# Substitutions in a nanobody directed at a tRNA-binding domain

An arginine stands out at this site, on a loop just past a short hydrophobic strand, with a long side chain that combines an aliphatic stem and a charged tip. It belongs to the target, the tRNA-binding domain of the phenylalanine–tRNA ligase beta subunit from Dehalococcoides mccartyi. The binder was a nanobody (VHH). All structures and changes in binding described here came from computation, not from measurement.

Target sequence: KDKWPNVYVGQIMEVNRHPNADRLVLVKVDWGQGQETVVTGAPNCKAGDKVVFARTGAVLIDGHNGKEMVLKPAVLRGVESCGMVCSERELGLSDEHEGILILPADAPVGMLAS

Starting nanobody: EVQLLESGGGLVQPGGSLRLSCAASGRTSSIFAMGWFRQAPGKGREFVATIDVEDGTTYYGDSVKGRFTISRDNSKNTAYLQMNSLRAEDTAVYYCAAISYLRVSLAFFGGFDYWGQGTQVTVSS

Predicted complex (target, then binder):
């Protein structure tokens, strides 16, 4: 099912501290056709893990109001973020949002997540 | 977990002013930004304003620009909404909201993690 266009299985390649914000990290994600840097405050990002990566342009549904939202690049404390690493909440799987969703190690990078 | 408590709502004459407060408690270190939304009877929830808790960057909805000001006091973990030149169409329940560092990329699109119970603002003669 293609429920979430522009949402892919990705792999975290590296996690670096944000230069201007102690609670944020820079996460480089390989999404199969390239790599993007995402700014996030998620506490559980680790290089090597398989994740759900939403590219810029992804249409997400805000579960509180049902309105569609298009993910756009943002500058967060001086660093551009091009995408989002998703929790179960963004995917509509649960209300869990204490950290990002980690997929099985054999999840195929570049496959549409749905 | 974060809890948000709004105060300062009430009845006011057109052209008048109110100041809303939103106190955050609990895991407040997880908060990236705080903001305000409102919901009038029979309508969907409307974005009002947001403020970055560290650098103070603000954004406003088009319907309130120039009339409403969001600010914060980090020592109290509290955001304020100063509402001036109030009109009948500003009548709504006003909700405080906060977004965590986890979902920071959604802050400008209304993807807030935490919500208060709401405070009623009524603009009537």
């Amino acid at each position: 099912k293609d429920k979430w266009p522009n949402v892919y299985v990705g792999q975290i390649m590296e996690v670096n501290r944000h230069p201007n914000a102690d609670r944020l990290v820079l996460v480089k994600v390989d999404w199969g056709q390239g790599q993007e840097t995402v700014v996030t405050g998620a506490p559980n990002c680790k290089a090597g893990d398989k994740v759900v990566f939403a590219r810029t342009g992804a249409v997400l549904i805000d579960g509180h109001n049902g309105k569609e939202m298009v993910l756009k690049p943002a500058v967060l404390r001086g660093v551009e973020s091009c995408g989002m690493v998703c929790s179960e909440r963004e995917l509509g799987l649960s209300d869990e949002h204490e950290g990002i969703l980690i997929l099985p190690a054999d999840a195929p990078v570049g496959m549409l997540a749905s | 977990e974060v809890q948000l408590l709004e105060s300062g709502g009430g009845l006011v004459q057109p052209g008048g002013s109110l100041r809303l407060s939103c106190a955050a408690s609990g895991r407040t270190s997880s908060i990236f930004a705080m903001g305000w939304f409102r919901q009038a009877p029979g309508k969907g929830r409307e974005f009002v304003a947001t403020i970055d808790v560290e650098d103070g960057t603000t954004y406003y909805g088009d319907s309130v620009k120039g009339r409403f000001t969001i600010s914060r006091d980090n020592s109290k973990n509290t955001a304020y909404l100063q509402m001036n030149s109030l009109r009948a169409e500003d009548t709504a329940v006003y909700y405080c909201a906060a977004i965590s560092y986890l979902r920071v990329s959604l802050a400008f699109f209304g993807g807030f993690d935490y919500w208060g119970q709401g405070t009623q603002v009524t603009v009537s003669s």

Residues are numbered sequentially along each chain, not by an antibody scheme, and the arginine is target R77. Each mutant was made from, and compared with, the best design up to that point, called the incumbent.

## Mutant 1: L102S and L106F

The CDR3 substitutions L102S and L106F were together predicted to be beneficial, and the mutant became the incumbent. The starting nanobody could not be placed reliably on the target. In the mutant, F106 rested against target M84, while S102 only grazed target G41 and A42. An aromatic ring is a good partner for methionine, but neither substitution was tested alone, so the credit could not be divided.

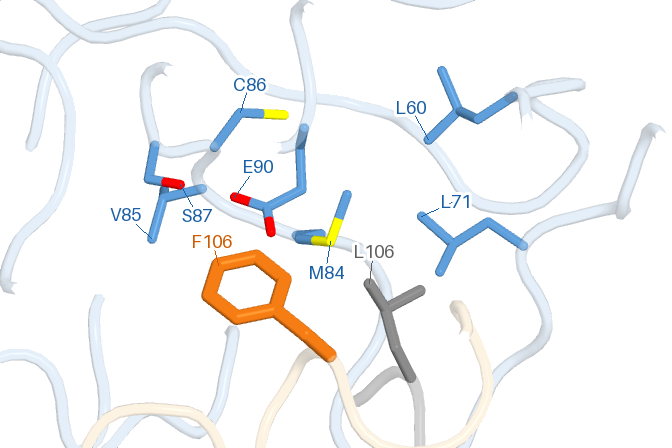
L106F near target L60, L71, M84 and E90, with the old side chain in gray, the new one in orange and target residues in blue. Each close-up shows one of several predicted models, with close polar atoms joined by dashes; the text goes by what most predictions agree on, which may be fewer bonds.

## Mutant 2: R103N

R103N, in CDR3, was predicted to be neutral and was not kept. The arginine had formed a salt bridge with target E90, hydrogen-bonded to target S87 and the H97 backbone, and leaned on H97. It also lay close to the like charge of target R89. Asparagine only brushed R89 and H97, so relief from repulsion may have roughly offset the lost bonds.

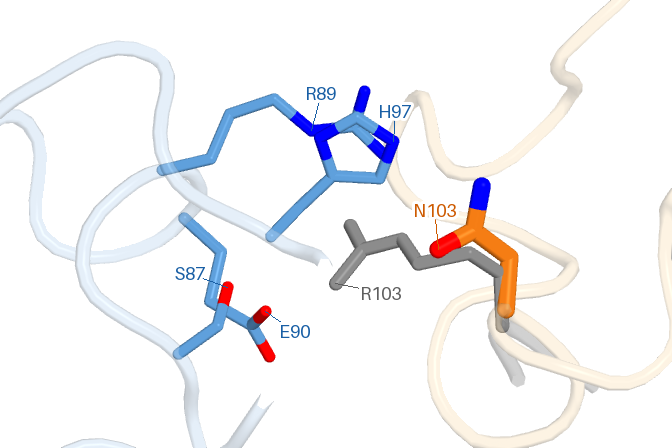
R103N beside target S87, R89, E90 and H97.

## Mutant 3: F112Y

Predicted affinity increased with F112Y in CDR3, and the substitution was carried forward. The backbone of F112 had hydrogen-bonded to target H64, whereas Y112 hardly reached that residue. The gains appeared elsewhere: binder S105 formed a hydrogen bond to the backbone of target V39, and binder D113 formed one to target H97. The added hydroxyl may therefore have acted indirectly, by changing how the loop sat.

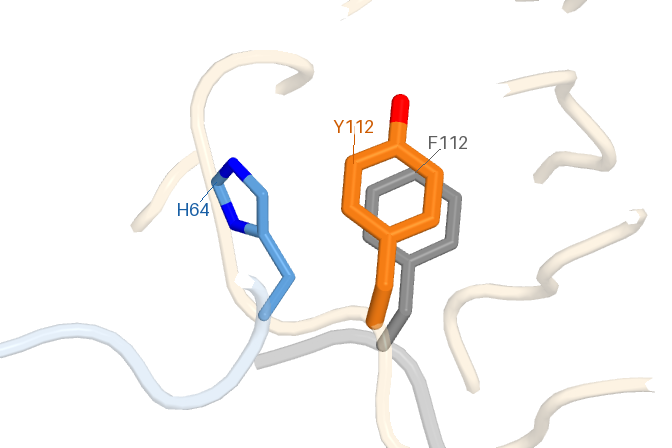
F112Y next to target H64.

## Mutant 4: R103N

Repeated with Y112 in place, R103N was computed to be favorable and entered the incumbent. In this background the arginine still paired with target E90, lay against H97 and sat near R89, but it lacked its earlier hydrogen bonds, which perhaps made it cheaper to remove. N103 made only glancing contact with target R89 and E90.

Elsewhere, binder F106 gained packing against target I61, and the binder G111 backbone gained a hydrogen bond to target D62. Binder Y101 and S105 lost their hydrogen bonds to the target backbone at G41 and V39. The value of a substitution evidently depended on the sequence around it.

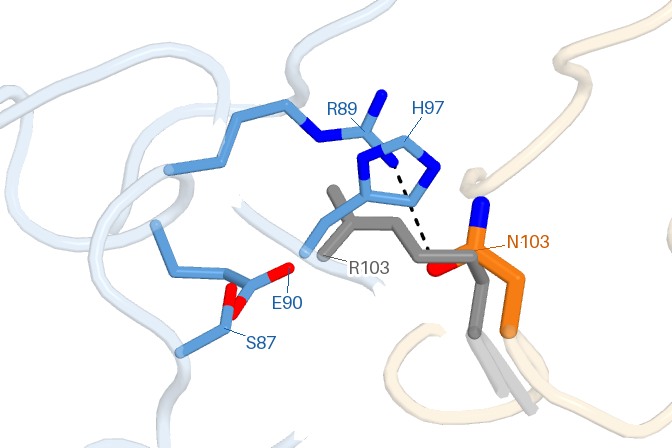
R103N among target S87, R89, E90 and H97.

## Mutant 5: F32Y

F32Y, in CDR1, was expected to hurt severely, and the incumbent stood. F32 had packed against target L76 and R77 and hydrogen-bonded to R77 through its backbone. Tyrosine retained only the packing with R77, and binder F106 came away from target L60 and I61. There may have been no room for a hydroxyl here without shifting the wider interface.

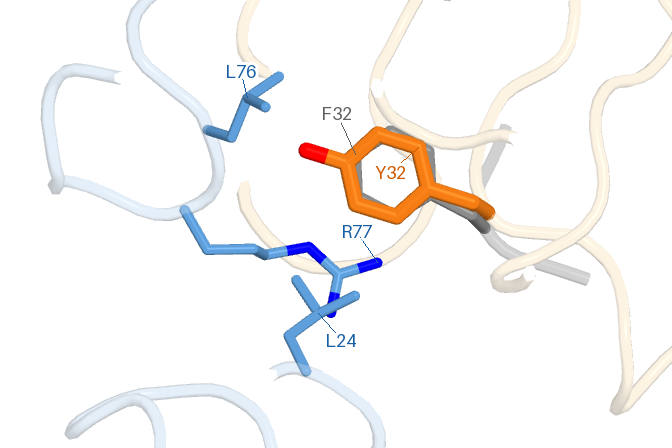
F32Y with target L24, L76 and R77.

## Mutant 6: E54W, Y101D and F106Y

Combining E54W in CDR2 with Y101D and F106Y in CDR3 was predicted to be strongly deleterious. The mutant had no dependable binding geometry and was dropped. In the incumbent, E54 lay against target R77; Y101 packed with target R23, L24 and R77 and hydrogen-bonded to R77; and F106 covered target L60, I61, D62, M69, M84 and E90. Added bulk at 54, loss of the ring at 101 or a hydroxyl in a largely apolar patch could each have been responsible.

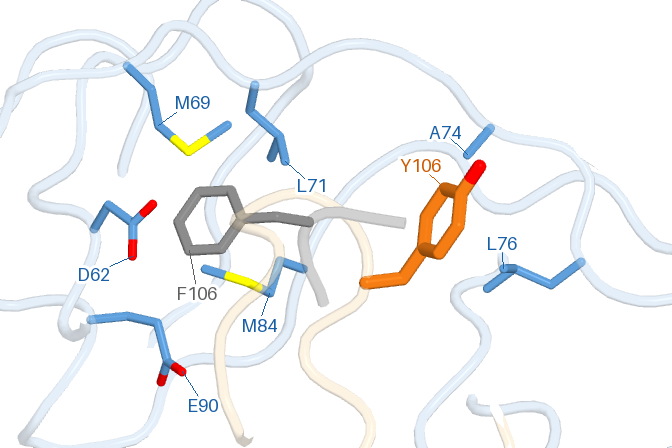
F106Y amid target residues including D62, M69, L71, M84 and E90.

## Mutant 7: D52N

Predicted affinity decreased sharply with D52N in CDR2, which was discarded. D52 had packed against target R77 and formed a salt bridge with it, and the mutant could no longer be positioned with confidence. Asparagine has nearly the shape of aspartate but no charge, which suggested that the negative charge mattered.

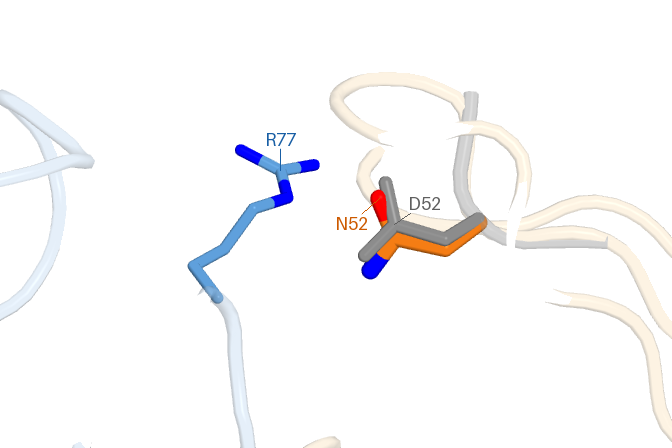
D52N overlaid on the incumbent's pose, beside target R77.

## Mutant 8: F32L and G110K

F32L in CDR1 and G110K in CDR3 were jointly computed to be highly unfavorable, and neither was kept. No trustworthy complex emerged. Leucine may have been a poor replacement for the ring against target L76 and R77. Alternatively, lysine may have crowded the spot where G110 had skimmed target D62 and M69, despite the nearby negative charge.

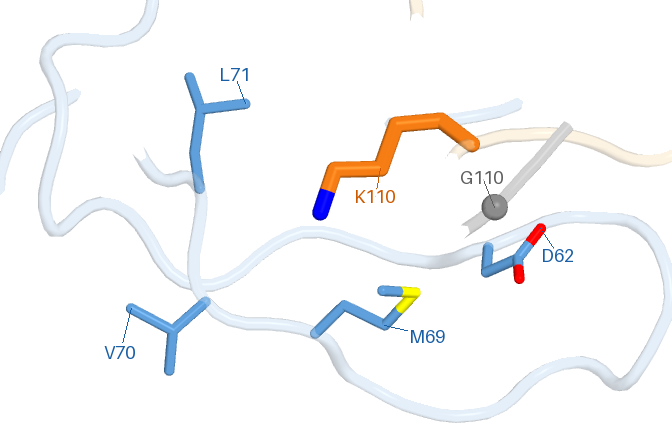
G110K superimposed on the incumbent's pose, near target D62, M69, V70 and L71.

## Mutant 9: F32Q, V104D and Y112R

F32Q in CDR1, with V104D and Y112R in CDR3, was expected to hurt greatly. The mutant was set aside, its placement uncertain. Glutamine removed the ring beside target L76 and R77, aspartate put a charge where V104 had packed with target L24 and T40, and arginine replaced a tyrosine that lightly touched target H64. Lost hydrophobic packing was a plausible cause, though no single substitution could be blamed.

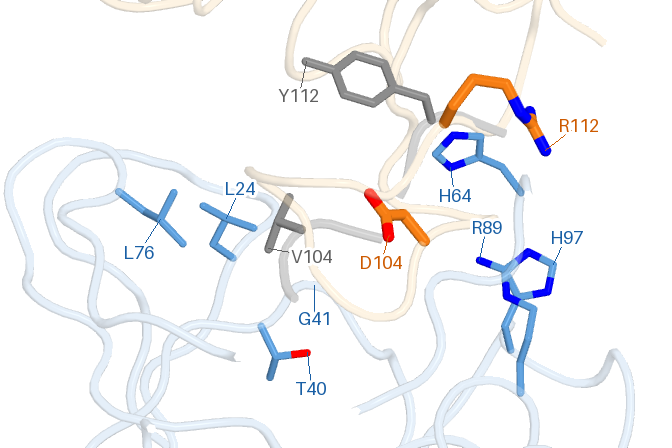
V104D and Y112R laid over the incumbent's pose, with target residues including L24, T40, H64 and R89.

## Mutant 10: F32A, S105G and D113A

A large decrease in predicted affinity followed F32A in CDR1 with S105G and D113A in CDR3, so the incumbent remained. Each substitution cut back a side chain that had met the target: F32 at L76 and R77, S105 at M84, and D113 in a salt bridge with R89. The mutant found no convincing orientation, and the individual costs could not be separated.

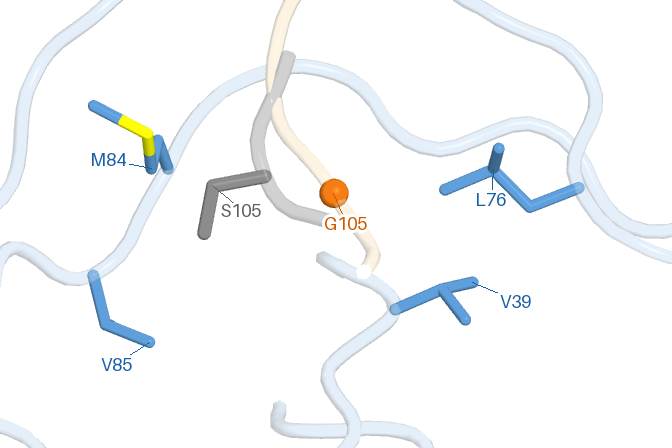
S105G near target V39, L76, M84 and V85.

## Mutant 11: S105G, A107F and F108P

The CDR3 substitutions S105G, A107F and F108P were expected to help, and all were carried forward. Previously, binder F108 had packed against target L76, while A107 only grazed target A74 and L76. Now F107 took over that packing and P108 had no consistent target partner. G105 sat loosely by target L71 and M84. Binder F106 gained contact with target L71, while binder V104 left target T40.

Glycine and proline both alter backbone preferences, so the set may have reshaped the loop. The result also showed that glycine at 105 was acceptable, at least in this company.

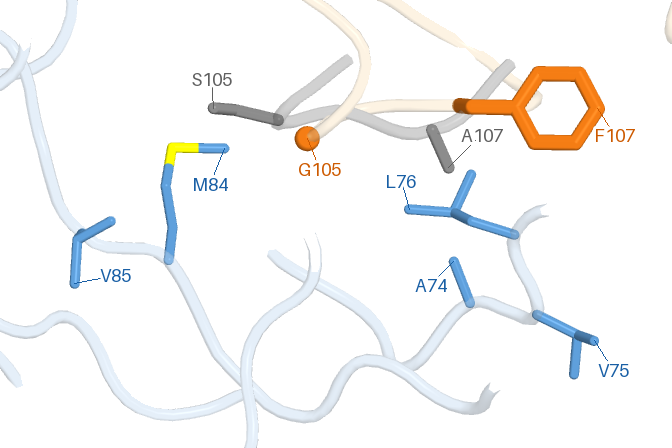
S105G and A107F with target A74, V75, L76, M84 and V85.

## Mutant 12: Y101I and G111A

Y101I with G111A, both in CDR3, was predicted to be very deleterious and was not retained. Isoleucine still packed with target R23 but lost the tyrosine's contacts with L24 and R77, including the hydrogen bond. A111 preserved the backbone bond to target D62, yet binder F106 withdrew from target I61, D62 and L71. A new hydrogen bond from binder N103 to target R89 apparently fell short of compensating. Either substitution could have contributed.

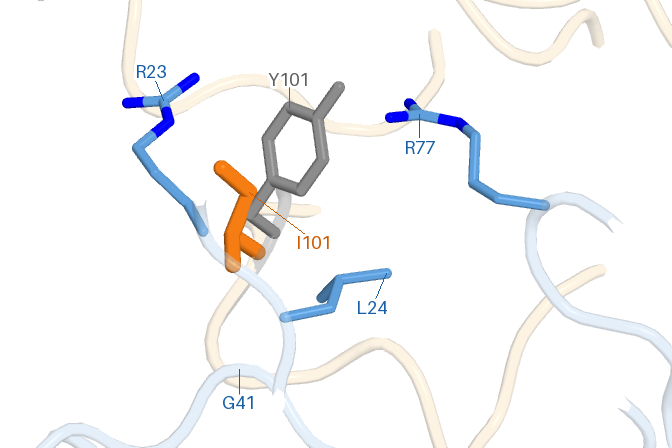
Y101I among target R23, L24, G41 and R77.

## Mutant 13: G110Y

G110Y, in CDR3, was computed to be strongly unfavorable, leaving the incumbent unchanged. Glycine had been at the edge of contact with target D62 and M69. Tyrosine packed against M69, but binder F106 lost target I61, D62 and L71. The bulky ring seemed to gain its own contact by displacing a more useful one.

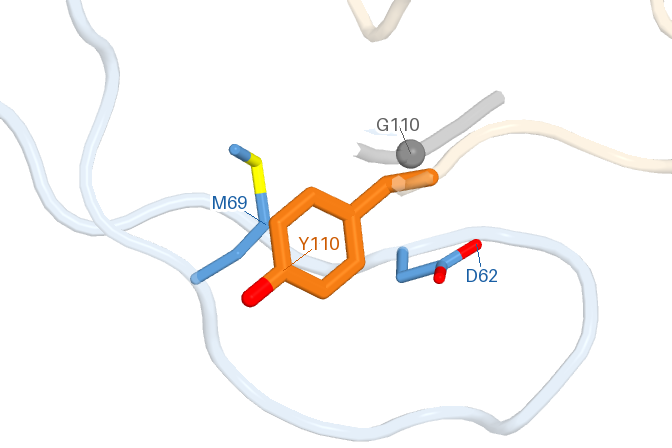
G110Y beside target D62 and M69.

## Mutant 14: D52L

Predicted affinity decreased with D52L in CDR2, and the aspartate stayed. Leucine still lay against target R77 but could not form a salt bridge. Binder E54 and D55 paired with R77 instead, while binder F32 and Y101 lost their packing against it and Y101 lost its hydrogen bond. Taken with D52N, this suggested that D52 held the arginine where the aromatic residues could reach it.

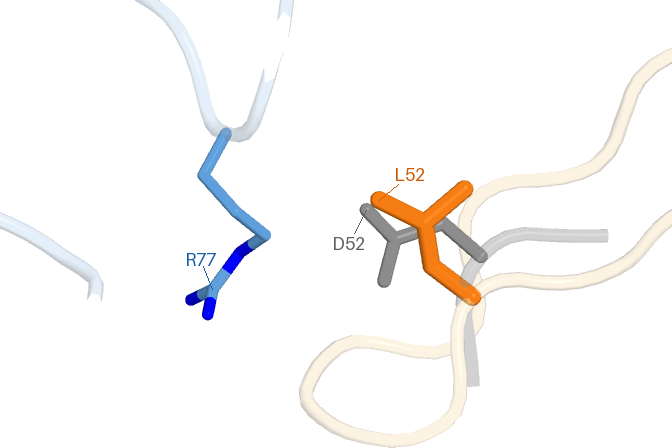
D52L next to target R77.

## Mutant 15: G111T

The CDR3 substitution G111T was expected to hurt badly and was dropped. The glycine's backbone hydrogen bond to target D62 disappeared, and threonine made only a faint contact with target H64. Binder F106 also parted from target I61 and D62. A β-branched residue probably could not fit the space or the backbone conformation available to glycine.

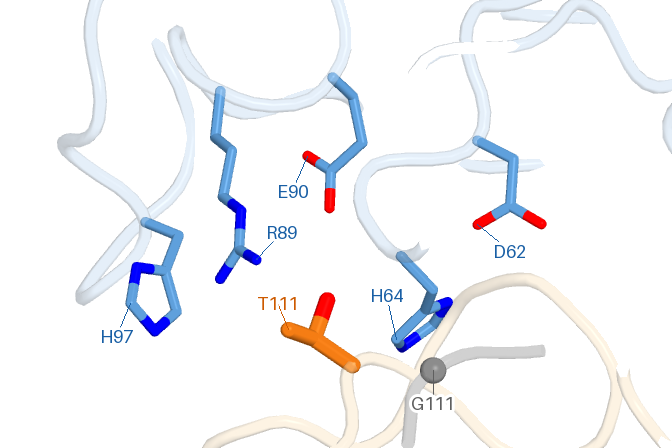
G111T with target D62, H64, R89, E90 and H97.

## Mutant 16: S30R, G105F and G111N

S30R in CDR1, with G105F and G111N in CDR3, was predicted to be highly deleterious, and none was adopted. Each new side chain nevertheless found a partner. R30 formed a salt bridge with target E98, whereas serine had only brushed target R23. F105 packed against target G83 and M84, and both N111 and the binder Y112 backbone hydrogen-bonded to target H64.

However, position 111 lost its backbone bond to target D62, and binder F106 again lost target I61, D62 and L71. The added contacts appeared to be worth much less than those given up.

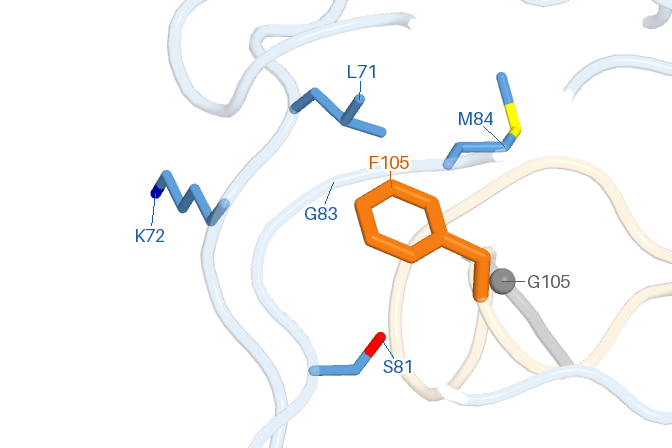
G105F near target L71, K72, S81, G83 and M84.

## Mutant 17: F106E

Predicted affinity decreased steeply with F106E in CDR3, so the phenylalanine remained. Its ring had spanned target L60, I61, D62, M69, L71, M84 and E90. Glutamate reached only M69, M84 and E90, and binder G111 lost its bond to target D62. Placing a carboxylate in a mostly hydrophobic patch, close to the like charge of target E90, probably added repulsion and a desolvation cost to the lost packing.

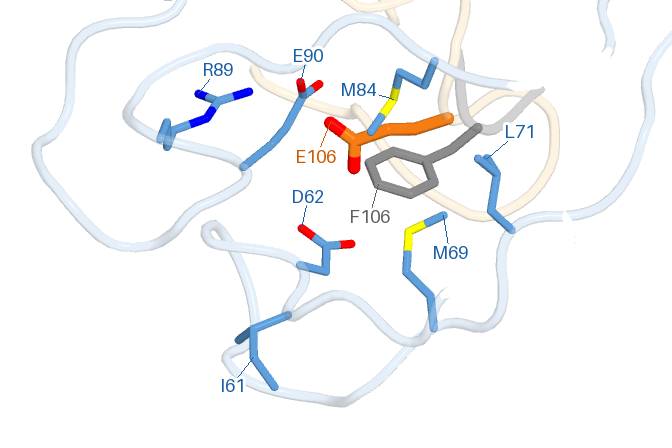
F106E surrounded by target I61, D62, M69, L71, M84, R89 and E90.

## Mutant 18: D113A

D113A, near the end of CDR3, was computed to be unfavorable and was not kept. Aspartate had formed a salt bridge with R89, on a target helix, whereas alanine rested against target H64. That small contact apparently did not replace the charge pair.

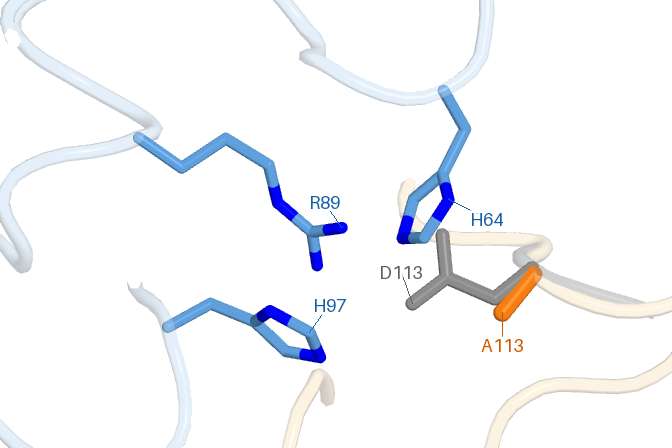
D113A with target H64, R89 and H97.

## The final design

Mutant 11 was the best design overall, carrying L102S, R103N, S105G, L106F, A107F, F108P and F112Y. Its predicted binding was far better than that of the starting nanobody, although confidence in the modelled interface was only moderate.

Final nanobody: EVQLLESGGGLVQPGGSLRLSCAASGRTSSIFAMGWFRQAPGKGREFVATIDVEDGTTYYGDSVKGRFTISRDNSKNTAYLQMNSLRAEDTAVYYCAAISYSNVGFFPFGGYDYWGQGTQVTVSS

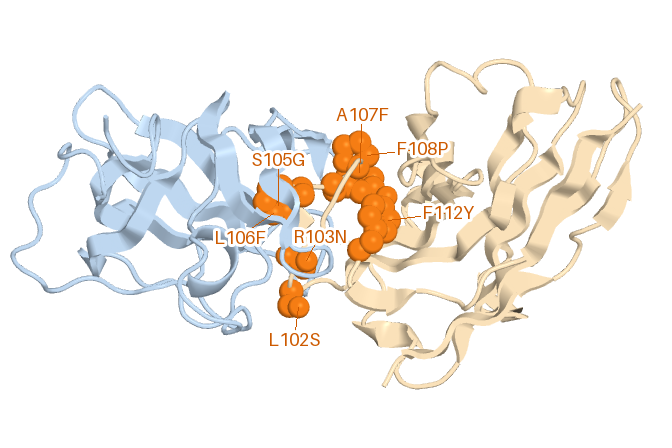
The whole final complex, with the target in pale blue, the binder in pale orange and side chains that differ from the start as orange spheres.

## What the predictions favored

The predictions favored surrounding target R77 with both charge and aromatic surface. On the binder, that meant aspartate at 52 for the salt bridge, phenylalanine at 32, and tyrosine at 101, which also reached target R23 and L24. Binder E54 and D55 added packing. Even the conservative D52N and F32Y carried large predicted penalties, while the case for Y101 came only from combined substitutions.

They also favored phenylalanine at binder 106, seated on the patch formed by target L60, I61, M69, L71 and M84. Hydrophobic binder residues V104 and F107 covered target L76, and an aspartate at binder 113 was preferred opposite target R89. Glycine was favored at binder 110 and 111, with the backbone of 111 bonded to target D62. Asparagine was preferred to arginine at binder 103, near target R89, but only once Y112 was present.

The changes to avoid were removing the acids at binder 52 or 113, placing an acid at 106, and adding bulk at 110 or 111. Whenever binder F106 lost part of its patch, predicted affinity fell sharply, whatever new contacts had formed elsewhere.